# Side-chain swaps in a minibinder against a bacterial Xcc1710-like protein

The starting design is a helical minibinder of 91 residues, modelled against an Xcc1710-like domain-containing protein from bacteria. It lies across a patch of target strands and reaches the helices and loops on either side. All structures here are computed, and every binding outcome is inferred from them without any measurement.

Target sequence: MKFNQERDFTSYTIRAYSPGAINITLPAILEADEPQPVEVRTLTRSCIVSPKQLIEDWPPSHLDELLAEHLQAIMALAPEVVLLGTGKTLDFPAAEILAELTSRQIGVEVMDTAAACRTYNILMNEGRNVVAGLINPAEQGTPSMPRRHRAR

Starting binder sequence: SREELARRAYEAVRDFLRRRIGPRLDPDSPVMREILAMASGLFPDELWERPEALARAALSPAVFRYVARRLSPEDREELRRLVDYYVERLQ

Predicted starting complex, target first:
Amino acid sequence: MKFNQERDFTSYTIRAYSPGAINITLPAILEADEPQPVEVRTLTRSCIVSPKQLIEDWPPSHLDELLAEHLQAIMALAPEVVLLGTGKTLDFPAAEILAELTSRQIGVEVMDTAAACRTYNILMNEGRNVVAGLINPAEQGTPSMPRRHRAR
Amino acid sequence: SREELARRAYEAVRDFLRRRIGPRLDPDSPVMREILAMASGLFPDELWERPEALARAALSPAVFRYVARRLSPEDREELRRLVDYYVERLQ
Repeated sequence: MKFNQERDFTSYTIRAYSPGAINITLPAILEADEPQPVEVRTLTRSCIVSPKQLIEDWPPSHLDELLAEHLQAIMALAPEVVLLGTGKTLDFPAAEILAELTSRQIGVEVMDTAAACRTYNILMNEGRNVVAGLINPAEQGTPSMPRRHRAR
Repeated sequence: SREELARRAYEAVRDFLRRRIGPRLDPDSPVMREILAMASGLFPDELWERPEALARAALSPAVFRYVARRLSPEDREELRRLVDYYVERLQ
């Protein structure tokens, strides 16, 4: 008989996503009699999110920067399922990277980062050891758009 | 309709919690809104526009366990019966 198998509020949860900003809800404190404030962290770079660990500064800023060495941080978390969030739009990693991911006996799903954030929450709430590698380019400074962009 | 039944389910749980937990945990508090969002897996902004998702979160085992810490054994049993009633009807 298993007691206290709940992981819904004791795991990292993704609260919101927009390009350049991933809001992560920290694990809740369950044993207090009074409700405790929910703590939120905003990440402005690529990250790895799993139920029990958050890696806040994952090197690849774009999918084409993803190298096999970057996958080691994901695999070290012993995932049952890997979600690869490819950034603002769906794209596919290089063939050798995809082969590296699929060469293991774990589920691998490739999707844009917004979809990965939502899918992570679903799988995490089902009690799965899901690990999401989320490509999220750093948004530095004030956005500046050329005023002459009608041809775009 | 299913959407109307879902709204009734959420309101029943909310009203129950207001009566039994009340001043120690406001069911409409920012904390509970975040707990419901975490239980649903949806972003908070999206949850409140989806009555069936909101009901499912409010009826979930995760939210039950969270609020049960603040309920008497008798109130826990009553809440369990309320939850079971709506879960059956919403299937």

Binder helix 2 occupies the middle of the interface. Its E34 pairs with target R15, while its I35, M38 and A39 gather around target F9. In the following binder loop and helix 3, G41, F43, P44 and E46 meet the target strand carrying R15 and the target helix carrying R118 and N121. Binder helix 5 runs from target D8 and F9 to the target loop at L30 to D33, and binder L25 rests against P35, further along that same target loop.

Each design is made from the best one so far, called the incumbent, and is compared with it.

## Helices 2 and 3 and the loop between them

The first swap is E34L, in binder helix 2, where the glutamate lies against target R15 and V38 and forms a salt bridge with the arginine. In predicted binding, the E34L variant underperforms the incumbent by a wide margin. No reliable pose emerges, so the leucine's contacts cannot be read. Leucine offers nonpolar surface but no charge, which suggests that pairing with target R15 is an important part of what the glutamate contributes.

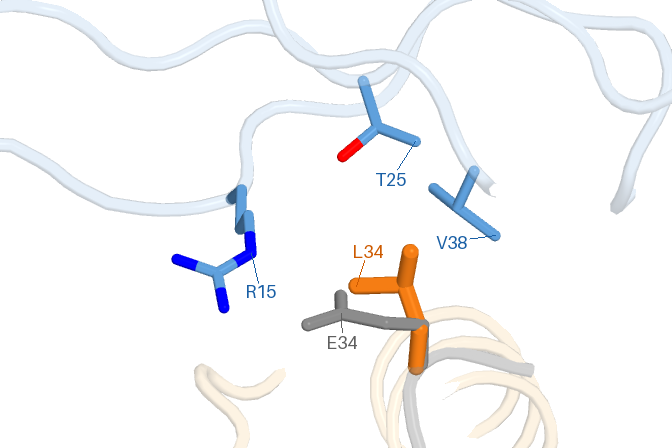
E34L laid onto the incumbent's pose, with the old side chain in gray, the new one in orange and target R15, T25 and V38 in blue. Throughout, dashed lines are the polar contacts of just the one model drawn; a bond that most other predictions lack is treated as absent in the text.

E46N replaces the glutamate in binder helix 3 that forms a salt bridge with target R118. The binder with E46N is predicted to be a much weaker hit than the incumbent, and its placement on the target is uncertain. Asparagine is neutral and one carbon shorter, so it probably lacks both the charge and the reach to hold the arginine.

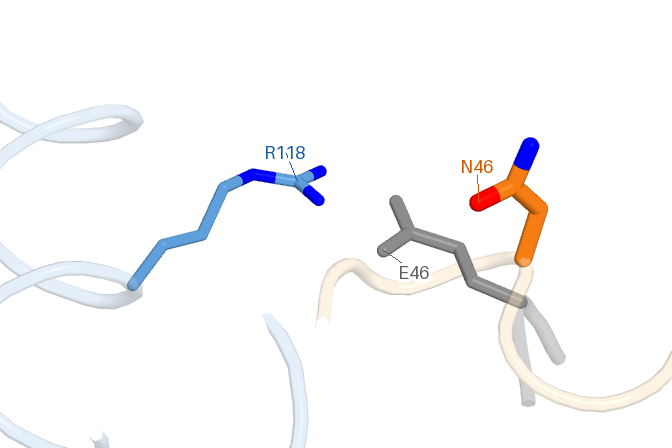
E46N superimposed on the incumbent's pose, beside target R118.

S40I enlarges a serine in binder helix 2 that only grazes target N125. Introduced into the binder, it gives a predicted affinity that is compromised. The isoleucine makes the same marginal contact with target N125, while binder R24 comes to lie against target P35. These contacts do not explain the decline, though they show that the added bulk finds no new packing of its own on the target.

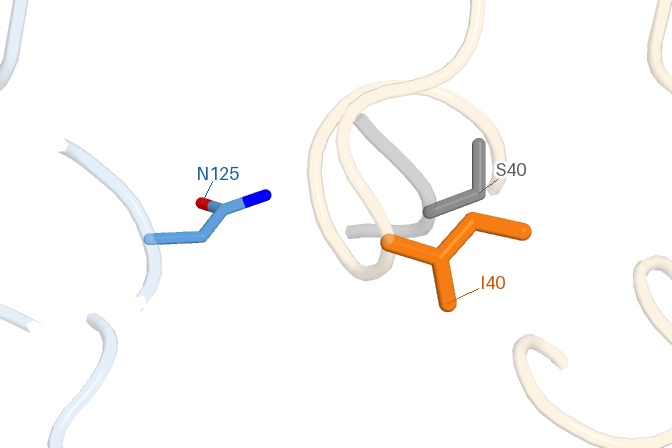
S40I next to target N125.

E46W puts a large aromatic ring in place of the binder glutamate paired with target R118. In simulations of the complex, this variant binds far less favorably than the incumbent and adopts no dependable pose. Tryptophan can stack against arginine, but nothing here indicates that it does. A small amide and a large ring both fare badly at this position, so the missing negative charge is the simplest shared explanation.

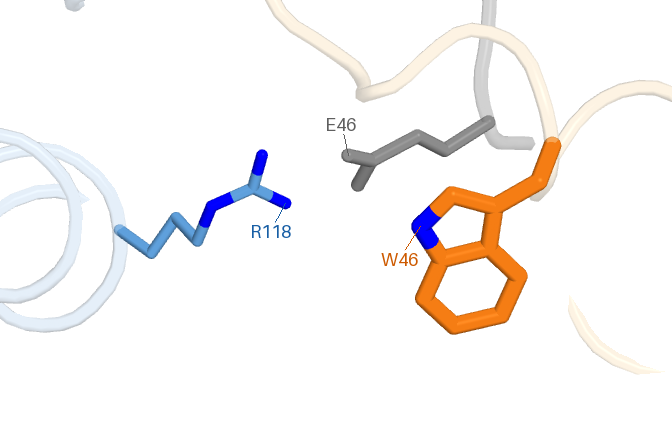
E46W overlaid on the incumbent's pose, with target R118.

G41T adds a side chain in the binder loop after helix 2, where the glycine backbone forms a hydrogen bond to target N121. The variant's modelled binding falls far short of the incumbent's, and the complex is too uncertain for contacts to be assigned. Glycine fits tight spaces and allows backbone angles that are costly for a β-branched residue. Threonine may therefore distort the turn or crowd the target helix.

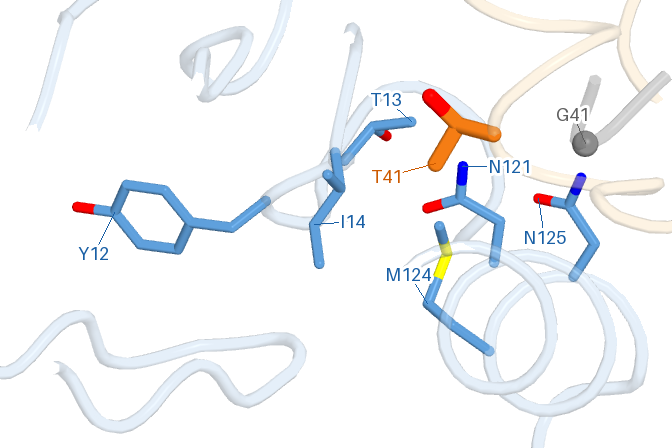
G41T placed on the incumbent's pose, among target residues including I14, N121 and N125.

## Around target D8, F9 and the loop from L30 to P35

R65N changes the arginine in binder helix 5 that forms a salt bridge with target D8. The resulting binder is computed to be a far weaker hit than the incumbent, with no well-defined position on the target. Loss of the charge pair may matter in this background. Asparagine is also a poor helix former, however, so the result does not establish a need for arginine itself.

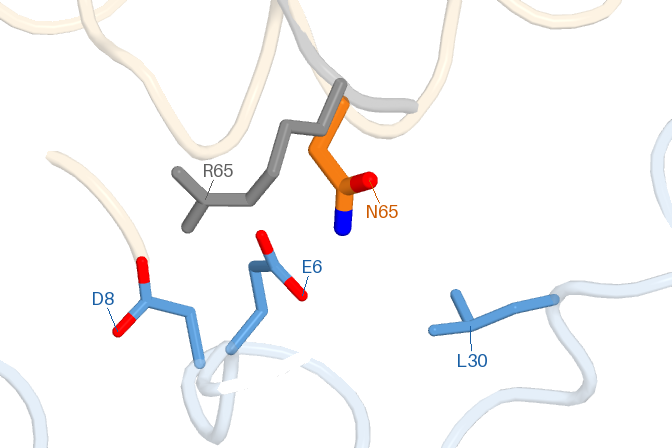
R65N laid onto the incumbent's pose, near target E6, D8 and L30.

A39I alters an alanine in binder helix 2 that sits against the ring of target F9. With this swap, the expected affinity is severely compromised, and no trustworthy bound arrangement is found. The alanine methyl group probably fills the available space already. A branched side chain could push the helix away from the target, even though its nonpolar character suits a phenylalanine neighbor.

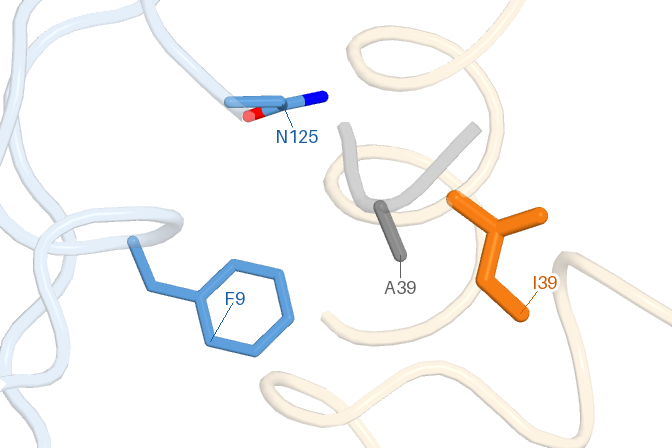
A39I superimposed on the incumbent's pose, with target F9 and N125.

R70K exchanges one positive residue for another in binder helix 5, where the arginine donates hydrogen bonds to the backbone of target A32 and D33. In the simulated complex, the R70K variant binds much less favorably than the incumbent. Its pose is unreliable, leaving the lysine's contacts unknown. Because the charge is retained, the likely difference is geometric: the longer arginine ends in a flat guanidinium group that can span neighboring backbone carbonyls more readily than an amine can.

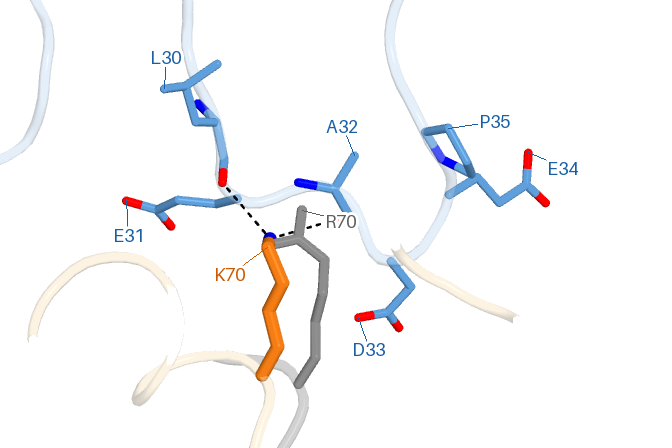
R70K beside the target loop from L30 to P35.

V63A trims a valine in binder helix 5 that makes only glancing contact with target F9. The variant's predicted binding greatly underperforms that of the incumbent, and it does not settle into a credible pose. So slight a contact hardly accounts for so large an effect. The valine may instead support packing within the binder that holds the contact helices in place.

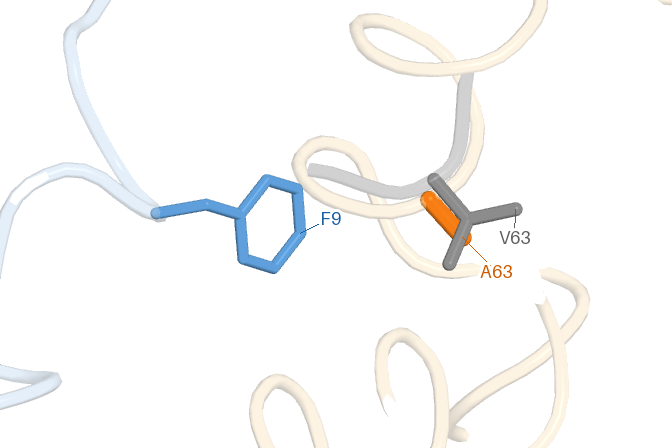
V63A near target F9.

L25A shortens the binder loop residue that rests on target P35. The binder with L25A is a weaker predicted hit than the incumbent. The alanine keeps no consistent contact with the target, and binder R70 loses its hydrogen bond to the backbone of target A32. Leucine packing against the proline plausibly helps to hold this target loop where the arginine can reach it. The starting design remains the incumbent.

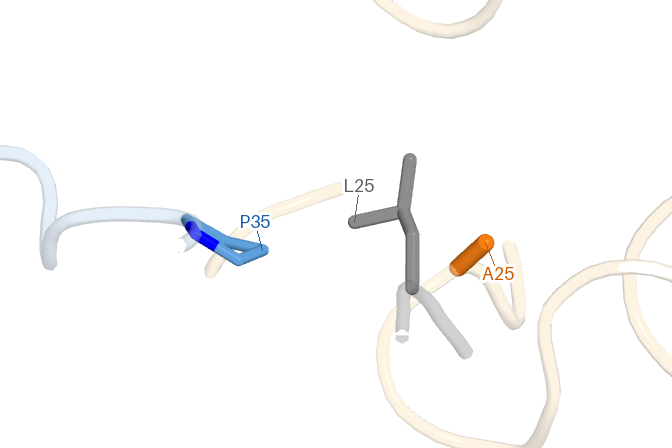
L25A with target P35.

## The target strand at R15 and binder helix 1

P44F replaces a proline at the start of binder helix 3 that lies against target R15. Introduced into the binder, P44F gives a modelled affinity that is improved, and this design becomes the incumbent. The phenylalanine still contacts target R15 and now also forms a backbone-to-backbone hydrogen bond with it. Nearby, binder F43 gains contact with target C117 and loses it with target I14, while binder M38 gives up a backbone hydrogen bond to target N125.

Proline has no amide hydrogen, so replacing it frees a backbone donor that can pair with a strand edge. This is a likely source of the gain, although the swap does not separate the removal of proline from the addition of an aromatic ring.

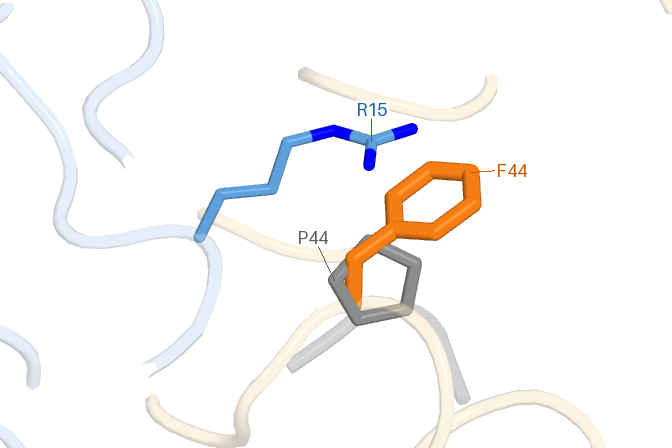
P44F against target R15.

I21L, made with F44 carried forward, changes a residue in binder helix 1 that has no persistent contact with the target. In simulations of the complex, the I21L variant binds far more favorably than the incumbent and takes its place. The leucine likewise makes no lasting target contact. Elsewhere, binder M38 gains packing against target V38, and a backbone hydrogen bond from binder A39 to target N125 is lost.

These modest changes do not explain the size of the gain. Leucine favors helices more than isoleucine does and branches further from the backbone, so it may improve the binder's own fold and thereby the presentation of helix 2.

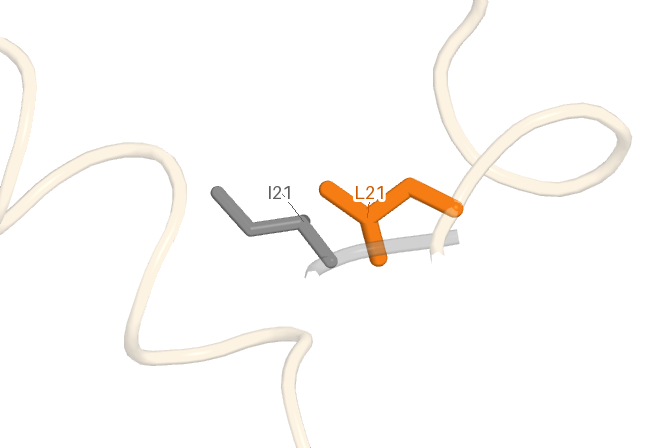
I21L in the binder, with no target residue close enough to be drawn.

## The nonpolar center and the helix 5 rim

I35F is made on the incumbent that now carries L21 and F44, at a position in binder helix 2 that contacts target F9. In computed binding, the variant underperforms the incumbent by a large margin. The new ring lies against target L30 instead of F9, and the pose shifts. Binder E34 gains packing and a hydrogen bond with target T25, binder M38 leaves target T25 and V38 and meets target M124, and binder L25 loses target P35. The ring seems too large for the isoleucine's place, and the new contacts apparently do not compensate for those it displaces.

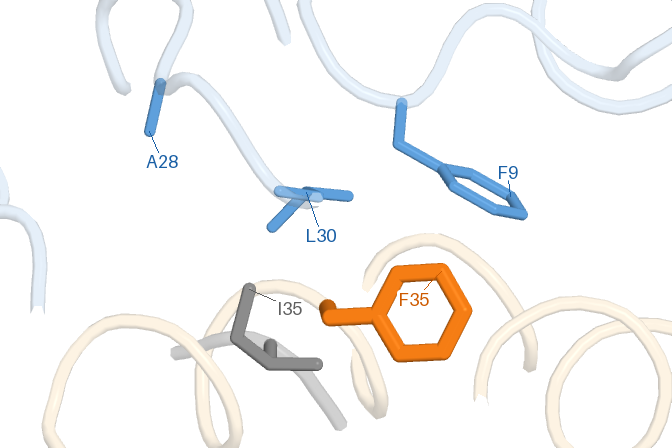
I35F with target F9, A28 and L30.

F43A removes the ring from a binder loop residue that contacts target R15, A16 and Y17 on the strand and target C117 and R118 on the helix. The binder with F43A is predicted to be a much weaker hit than the incumbent and cannot be placed on the target with confidence. The phenylalanine probably acts as an anchor between strand and helix, filling a space that a methyl group would leave largely empty.

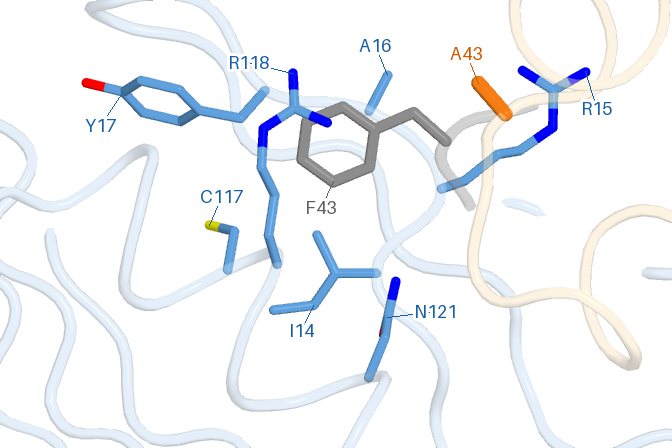
F43A overlaid on the incumbent's pose, with target I14 to Y17, C117, R118 and N121.

R65S changes an arginine in binder helix 5 that, in the present incumbent, merely brushes target Q5 and no longer pairs with target D8. This swap gives a predicted affinity that is roughly conserved, and the incumbent is retained. The serine has no regular target contact, and binder M38 loses its packing against target T13 and V38. The arginine appears dispensable in this setting. Its salt bridge was still present when R65N was tried, which may explain the contrast, but the two designs differ in both background and replacement residue.

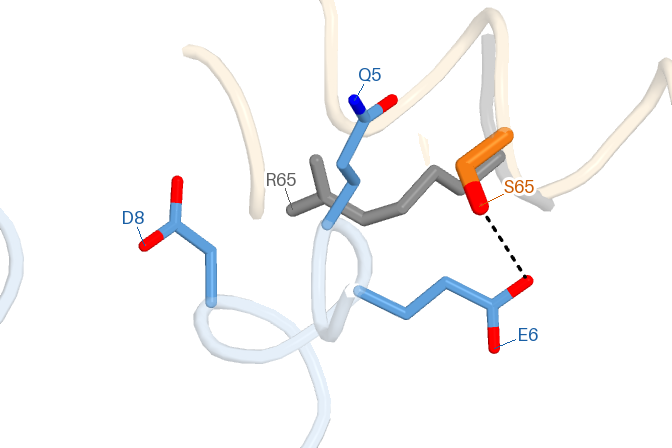
R65S near target Q5, E6 and D8.

M38Q places an amide in binder helix 2 where methionine nestles among target F9, T13, T25 and V38. In the simulated complex, the M38Q variant binds far less favorably than the incumbent. Of those target residues, the glutamine retains only T13, and binder G41 loses its backbone hydrogen bond to target N121. Glutamine is similar to methionine in length, so polarity is the probable cause: burying an amide is costly unless hydrogen-bond partners replace the water it sheds.

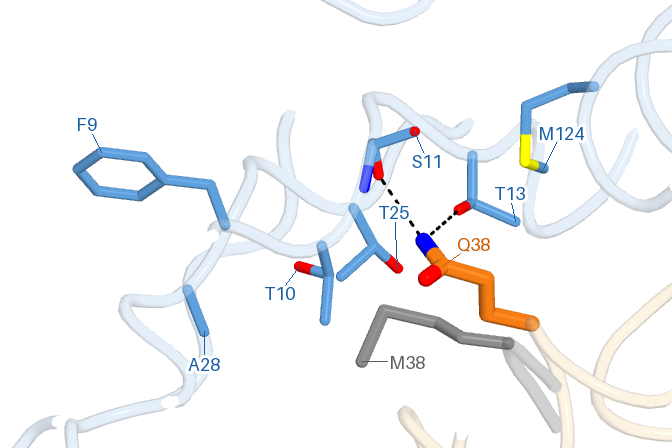
M38Q among target residues including F9, T13 and T25.

R65H puts an imidazole ring in place of the binder arginine that lightly touches target Q5. The variant's predicted binding parallels that of the incumbent, which stays unchanged. Histidine, like serine, forms no sustained contact with the target. The tolerance of such different side chains supports the inference that binder position 65 contributes little once L21 and F44 are present.

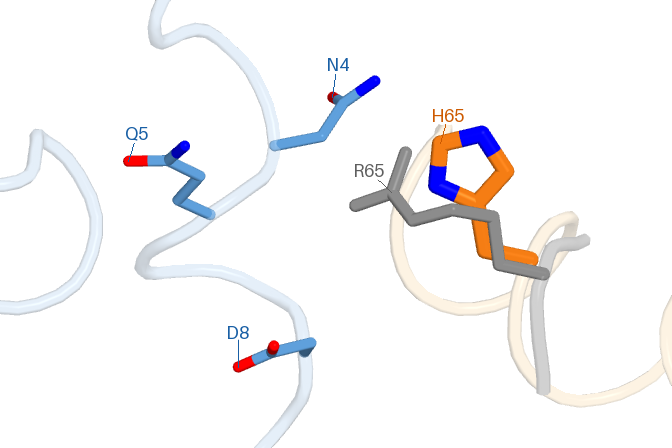
R65H near target N4, Q5 and D8.

## The interface as a whole

The best design overall carries P44F and I21L. Its predicted binding is far better than that of the starting design, and its interface is modelled with confidence.

Final binder sequence: SREELARRAYEAVRDFLRRRLGPRLDPDSPVMREILAMASGLFFDELWERPEALARAALSPAVFRYVARRLSPEDREELRRLVDYYVERLQ

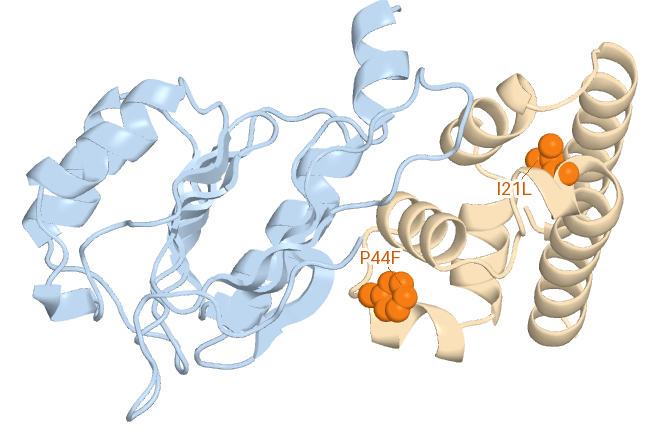
The whole final complex, with the target in pale blue, the binder in pale orange and the side chains introduced by I21L and P44F as orange spheres.

The predictions favor a binder with a closely fitted nonpolar center. Binder F43 supplies an aromatic ring between the target's strand and helix, and binder M38 supplies a flexible, nonpolar chain across target F9, T13, T25 and V38. Around target F9, the preferred binder residues are isoleucine at 35 and a small alanine at 39. Enlarging either of these, making position 38 polar or removing the ring at 43 is strongly disfavored.

Around that center, the predictions favor specific polar partners. These are binder glutamates at 34 and 46 facing target R15 and R118, and arginine over lysine at binder position 70 for the backbone of target A32 and D33. Binder L25 covers P35 on the same target loop and does better than alanine. The binder's backbone also appears to matter: glycine is preferred to threonine at 41, beside target N121, and phenylalanine to proline at 44, where the main chain can then bond to target R15. Isoleucine in place of binder S40 is disfavored.

Binder positions with little or no target contact also count, with leucine favored over isoleucine at 21 and valine over alanine at 63, probably because they support the fold. Position 65 accepts serine or histidine in the final background, although asparagine is poorly tolerated in the starting one. Overall, the modelled target favors a binder that keeps its glutamate charge pairs, offers backbone hydrogen bonds to the target's strand and helix, and covers the nonpolar surface around target F9 without crowding it.